The antibiotic biosynthesis monooxygenase from Actinomycetes poses a problem of mixed chemistry. At this site, helices and loops display nonpolar leucine, alanine and proline side chains among arginines and acidic residues. A binder has to cover the greasy surface while leaving the charged groups either paired or in water.

The target's sequence is: MILRLWRGWTDPDLTAAYEELLTGRIAPAIMARGIPGLHDLTVLRRHPQELDPAEGGEVLTAMTFADLDAVAAFTGGDPRASVVPPAARALLTRFDAHSQHYTTVQRFGG

The starting design, a helical minibinder of 81 residues, is: SEELREAIRIARDRLTEREREVLRAYFRSPAKRRIFEAILRALGGDPEAVAEFIIEEVRWLLDLFGNDEEGLRKLLEVLSR

Folding the sequences together gives this model.
């Protein structure tokens, strides 16, 4: 099980538009492709009180994959490559140049 | 806005007929229009700059679905939701 993380930052007045783009179109489009081994996609907003006011918004995309081959199928080759839609690039002030990948060592709880 | 309508018109003129189907479906959504109004504002109100992002978005979506007829059909279905 691979957890793939990617962060993007927006100016404060653009965070809502970026979240709407992600949740309303980009994430549904990705999931509709039915990529084998892509299990889920979660869009997360960092709690605003943790950010400096000038930073605006931080949004994290977390995807769970069966393995790195599934990640490579999603990216079209290099698993580390970021997948940044053009509309997202227009709204983001900065973003992770590469996604981070974590192998699940163990889960506790449920 | 008139600037967003101009940007869409510019993009349409530079796209293939298959890409225009995606463009039409994409901008039926008031939410997508609001997103691109925000992009227009971020780009200084420049319709030409926004048109470039529209073209790239359409092509990115088609690439995501494989650039074939089955992919186009699936993409158009997703955009209609």
């Amino acid at each position: 099980m691979i957890l793939r993380l990617w962060r993007g930052w927006t100016d404060p007045d653009l965070t809502a538009a970026y979240e709407e783009l992600l949740t309303g179109r980009i994430a549904p489009a990705i999931m509709a492709r039915g990529i084998p081994g892509l299990h889920d996609l979660t869009v997360l907003r960092r709690h605003p009180q943790e950010l400096d006011p000038a930073e605006g918004g931080e949004v994290l995309t977390a995807m769970t994959f069966a393995d790195l081959d599934a990640v490579a199928a999603f990216t079209g080759g290099d698993p580390r490559a970021s997948v940044v839609p053009p509309a997202a690039r227009a709204l983001l002030t900065r973003f992770d140049a590469h996604s981070q990948h974590y192998t699940t060592v163990q889960r506790f709880g449920g | 806005s008139e600037e967003l309508r101009e940007a869409i018109r510019i993009a349409r003129d530079r796209l293939t007929e298959r890409e225009r189907e995606v463009l039409r479906a994409y901008f039926r959504s008031p939410a997508k229009r609001r997103i691109f109004e925000a992009i227009l504002r971020a780009l200084g109100g420049d319709p030409e700059a926004v048109a470039e992002f529209i073209i790239e978005e359409v092509r990115w979506l088609l690439d995501l679905f494989g650039n074939d007829e089955e992919g186009l059909r699936k993409l158009l279905e997703v955009l209609s939701r």

Every structure and binding outcome described here is computed rather than measured. Each design makes a swap in the incumbent, the best binder so far.

## Design 1: W60F

In this model, W60F appears to leave the binder worse at binding the target. W60, on the binder's fourth helix, lies against target V83, P85 and P86. The phenylalanine variant cannot be placed reliably, but its smaller ring would plausibly cover less of this nonpolar patch. The starting design remains the incumbent.

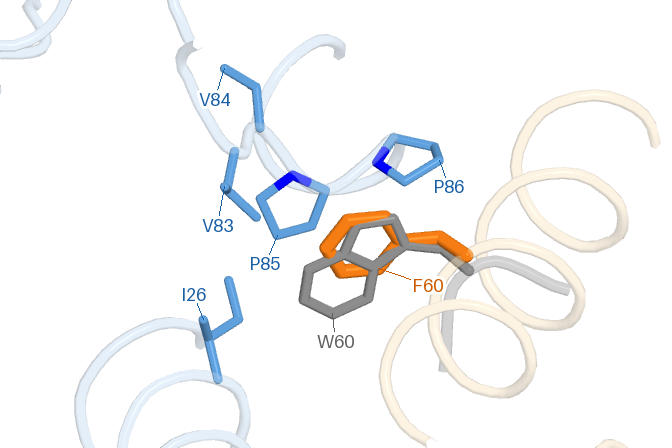
W60F is shown near target V83, P85 and P86, with the old side chain gray, the new one orange and target residues blue. Each close-up shows one of several predicted models, with close polar atoms joined by dashes; the text follows the consensus of the predictions, so the two can differ.

## Design 2: I35Y

For I35Y, predicted affinity declines from that of the incumbent. I35, on the binder's third helix, rests against target E20 and L21. No dependable arrangement emerges for tyrosine, whose ring may be too bulky for the space. The swap is dropped.

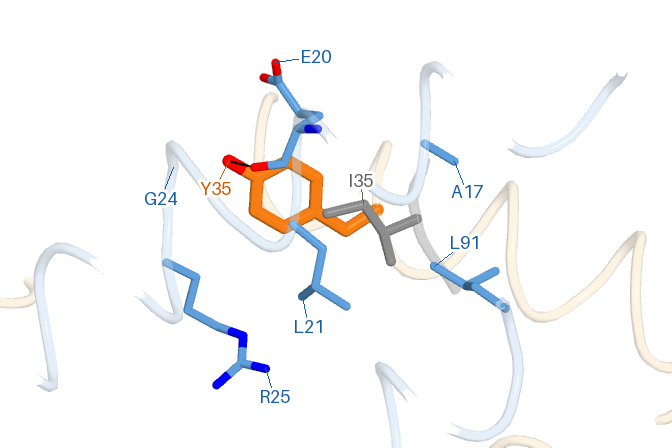
I35Y is shown with target A17, E20, L21, G24, R25 and L91.

## Design 3: I35N

With I35N, binding is expected to decrease relative to the incumbent. Asparagine is close to isoleucine in size, but it would bring a polar amide to target L21. That may cost hydrophobic contact, although the modelled complex is too uncertain to show it. Isoleucine stays.

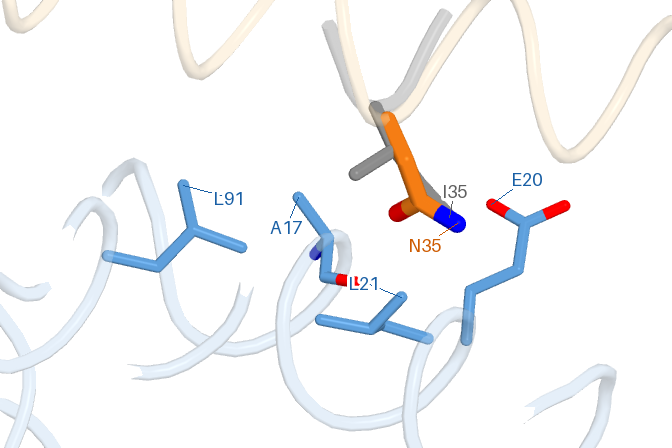
I35N is shown with target A17, E20, L21 and L91.

## Design 4: I35V

The computed binding call for I35V is a gain. Valine touches target E20 and L21, just as isoleucine does, while binder R34 loses its salt bridge to E20. These contacts do not explain the improvement. One reading that also fits tyrosine and asparagine is that the spot suits a small, nonpolar side chain. I35V is carried forward.

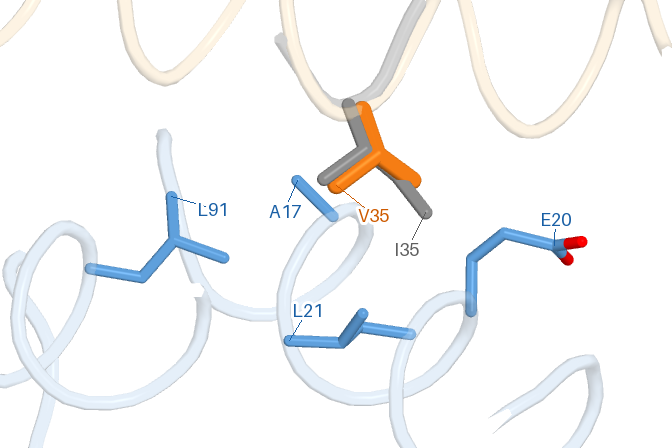
I35V is shown with target A17, E20, L21 and L91.

## Design 5: E57G

The prediction places E57G far below the incumbent. E57, on the binder's fourth helix, hydrogen-bonds to the backbone of target A87, whereas glycine only grazes target P86. Losing that bond probably hurts, and glycine may also loosen the helix. A new contact between binder V78 and target A32 does not make up the difference, so glutamate stays.

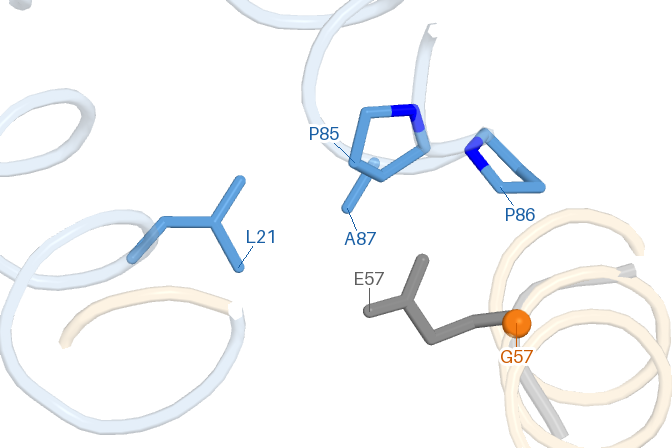
E57G is shown with target L21, P85, P86 and A87.

## Design 6: I39L

Given I39L, the model expects greatly diminished binding. I39, on the binder's third helix, nestles against target A87, A90 and L91, and the leucine variant has no trustworthy placement. These side chains are isomers that branch at different carbons, which suggests that shape matters here beyond greasiness alone. The incumbent stands.

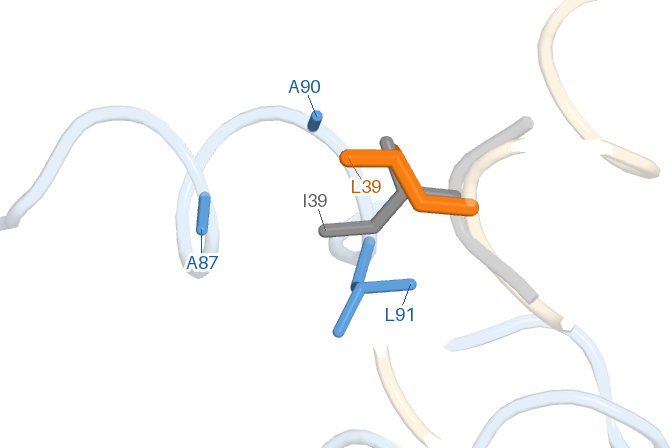
I39L is shown with target A87, A90 and L91.

## Design 7: F65W

In this model, F65W appears to make the binder much worse at binding. F65, on the binder's fourth helix, leans on target A29 and R33. The larger indole may not fit against that target helix, though the prediction offers no reliable geometry to confirm it. Phenylalanine is kept.

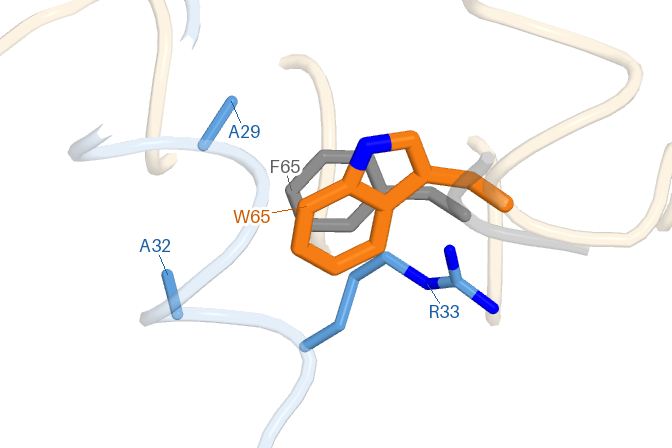
F65W is shown with target A29, A32 and R33.

## Design 8: W60V

For W60V, predicted affinity falls steeply. In the incumbent, binder W60 spans target I26, V83, P85 and P86; with valine, the model cannot settle on a complex. Both smaller replacements fare worse than tryptophan, suggesting that this patch needs a broad ring. W60 stays.

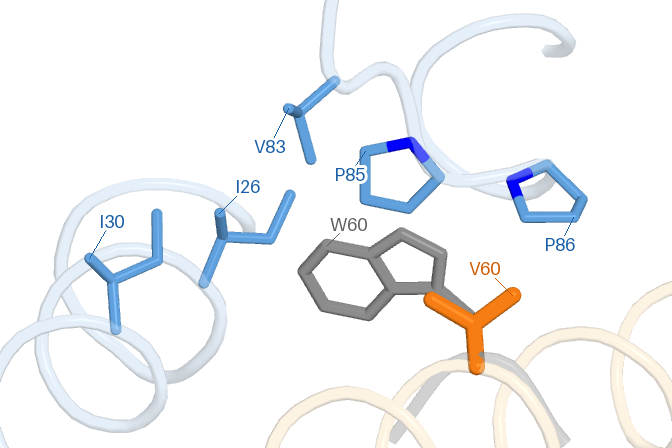
W60V is shown with target I26, I30, V83, P85 and P86.

## Design 9: A42R

With A42R, binding is expected to rise far above that of the incumbent. A42, on the binder's third helix, scarcely reaches target L14 and A90. Arginine lies along target L14 and L91 and hydrogen-bonds to the backbone of A90 and L92.

Here a target helix gives way to a loop, a setting where backbone carbonyls are often free to accept hydrogen bonds. Arginine's reach probably lets it use surface that alanine leaves empty, though this swap alone cannot separate packing from hydrogen bonding. A42R joins I35V in the incumbent.

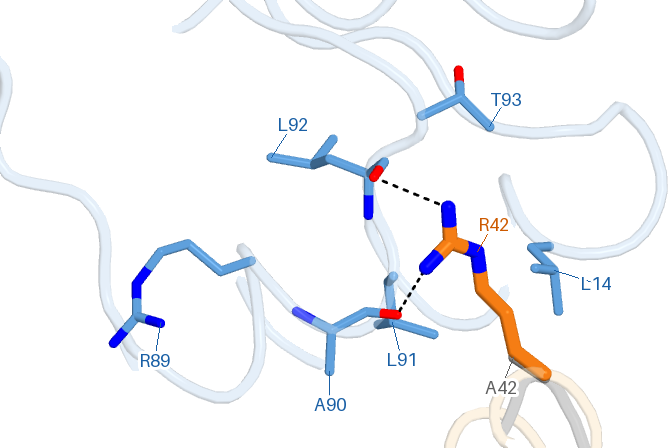
A42R is shown with target L14, A90, L91 and L92.

## Design 10: R42Y

The computed call for R42Y is a large loss. Binder R42 engages target L14, L91 and the nearby backbone, while the tyrosine variant yields no credible fit. A rigid ring may be unable to follow the path of a flexible chain. Arginine is retained.

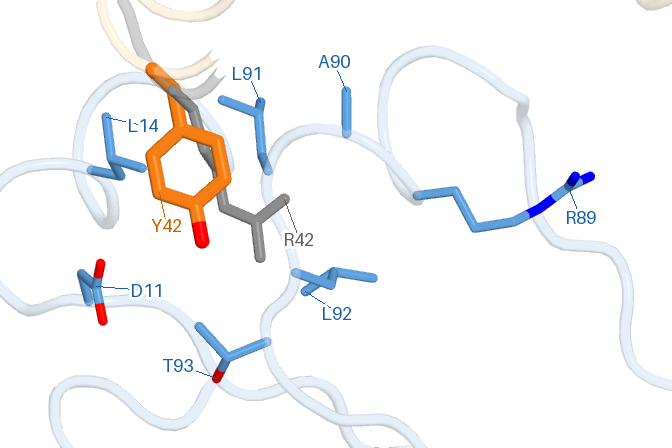
R42Y is shown with target D11, L14, A90, L91 and L92.

## Design 11: I39L

Made now in the presence of A42R, I39L again ranks far below the incumbent in predicted binding. Isoleucine still meets target A87, A90 and L91, and leucine again leaves the complex unresolved. The arginine one helical turn away evidently does not rescue the change in branching, so I39 stays.

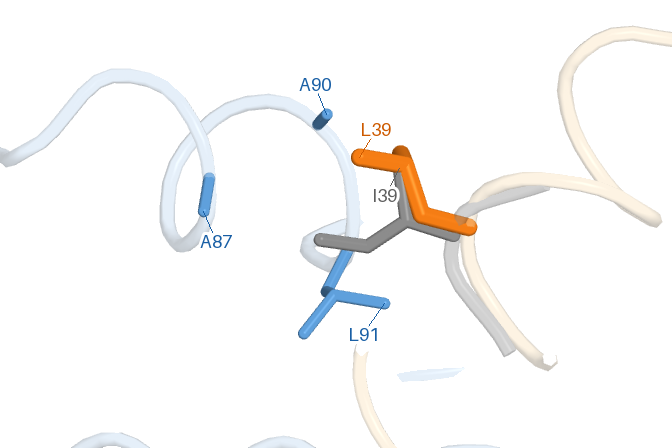
I39L is shown beside target A87, A90 and L91.

## Design 12: F65L

Given F65L, the model expects essentially unaltered binding. Binder F65 now covers target A29, A32 and R33. Leucine keeps A32 and R33, and elsewhere binder W60 loses touch with target V83. Set beside F65W, this suggests that the position can do without an aromatic ring but tolerates extra bulk poorly. With nothing gained, the incumbent keeps F65.

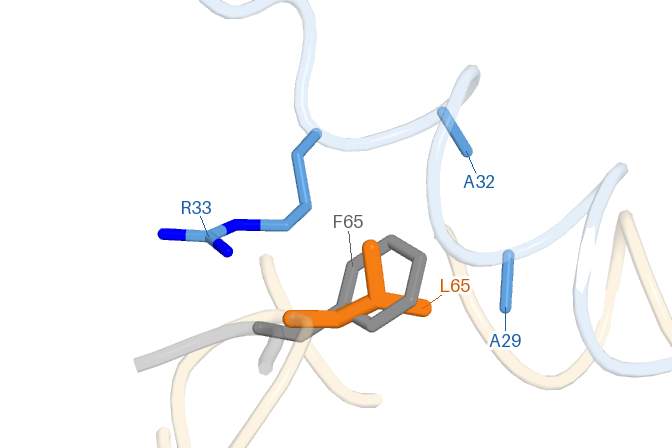
F65L is shown with target A29, A32 and R33.

## Design 13: K32M

In this model, K32M appears to leave the binder better at binding the target. K32, on the binder's third helix, forms a salt bridge with target E20 and touches G24 and R25, which puts its positive charge close to that of R25. Methionine instead settles against target L21 and R25.

Elsewhere, binder R34 regains its salt bridge with target E20, and binder A25 gains a backbone hydrogen bond to target R25. The likely benefit is that nonpolar contact replaces repulsion while E20 still has a partner. K32M is carried forward.

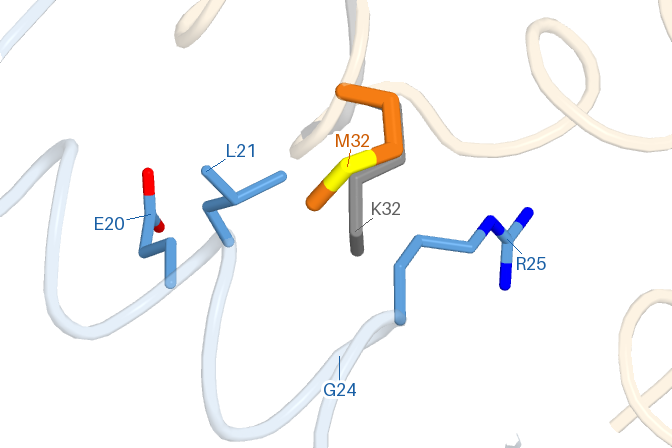
K32M is shown with target E20, L21, G24 and R25.

## Design 14: R42K

For R42K, predicted affinity shows no real departure from the incumbent. Lysine gives up arginine's packing against target L91, but still touches L14 and hydrogen-bonds to the backbone of A90, L91 and L92. Another long, flexible donor seems to serve about equally well. R42 remains.

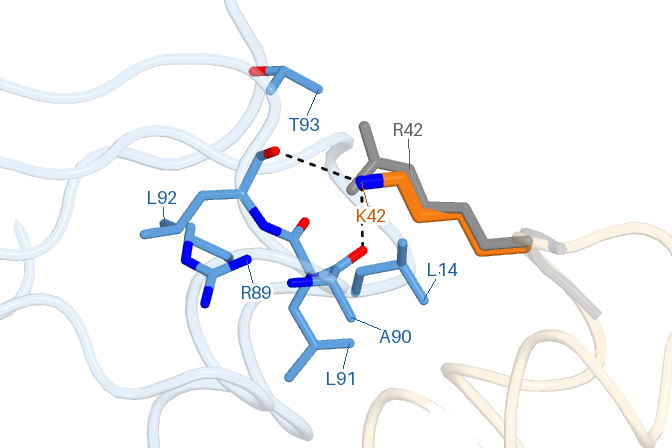
R42K is shown with target L14, A90, L91 and L92.

## Design 15: R42M

With R42M, binding is expected to stay about level with the incumbent. Methionine preserves the contacts with target L14 and L91 but makes none of arginine's hydrogen bonds. This refines the reading of A42R: since arginine, lysine and methionine perform alike, and alanine and tyrosine far worse, flexible reach to the leucines probably matters more than charge or hydrogen bonding. The incumbent is unchanged.

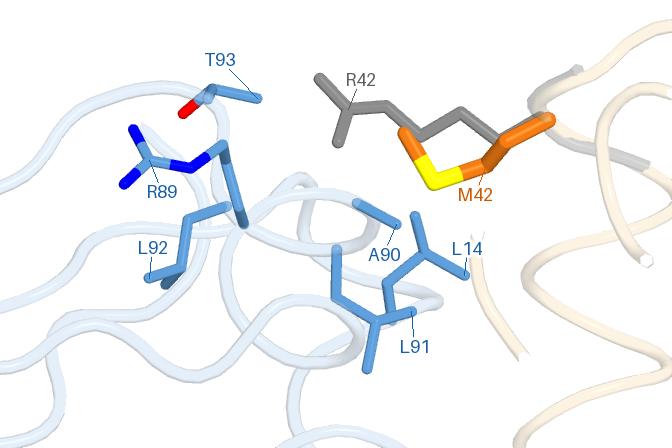
R42M is shown with target L14, A90, L91 and L92.

## Design 16: S29N

The prediction places S29N above the incumbent. S29, in the binder loop before the third helix, only brushes target R25, while asparagine rests against it. Farther along the binder, V78 gains contact with target A29, and L79 gains a backbone hydrogen bond to target R25. The benefit may come both from the longer side chain and from a small shift in how the binder sits. S29N is kept.

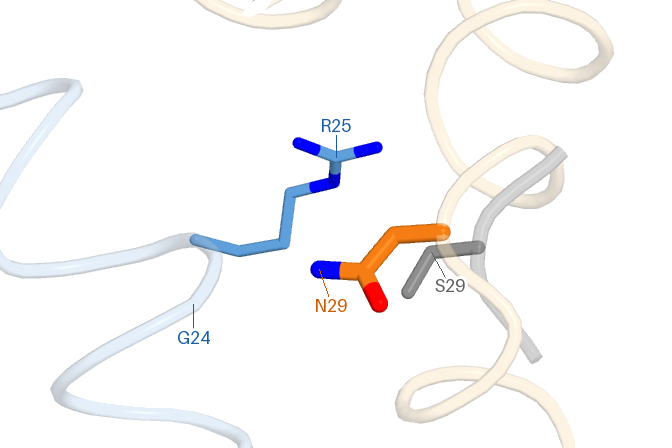
S29N is shown with target G24 and R25.

## The resulting binder

The best design overall is S29N+K32M+V35's parent swap I35V with A42R, that is, S29N+K32M+I35V+A42R. It is predicted to bind far better than the start, and its interface is modelled with confidence.

Its sequence is: SEELREAIRIARDRLTEREREVLRAYFRNPAMRRVFEAILRRLGGDPEAVAEFIIEEVRWLLDLFGNDEEGLRKLLEVLSR

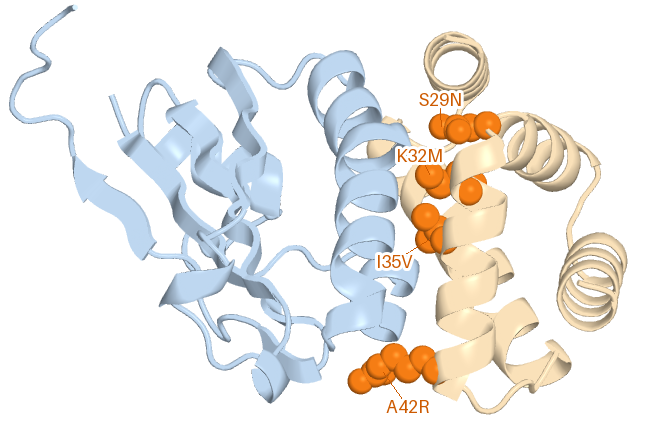
The whole final complex is shown with the target pale blue, the binder pale orange and the side chains that differ from the start as orange spheres.

## What this target wants

On the binder's third helix, the predictions favor side chains closely matched to their surroundings: a small valine at 35 against target A17, E20 and L21, and isoleucine at 39 against target A87, A90 and L91. Position 42 does best with a long, flexible chain that reaches target L14, whether arginine, lysine or methionine.

On the fourth helix, they favor tryptophan at 60 over target P85 and P86, glutamate at 57 to engage the backbone of target A87, and phenylalanine or leucine at 65. Around target R25, they prefer neutral partners, asparagine at binder position 29 and methionine at 32, with binder R34 left to pair with target E20.

The predictions argue against a positive charge at binder position 32, bulk or polarity at 35, altered branching at 39, and a very short chain or rigid ring at 42. They also disfavor glycine at 57, a smaller side chain at 60 and a larger ring at 65.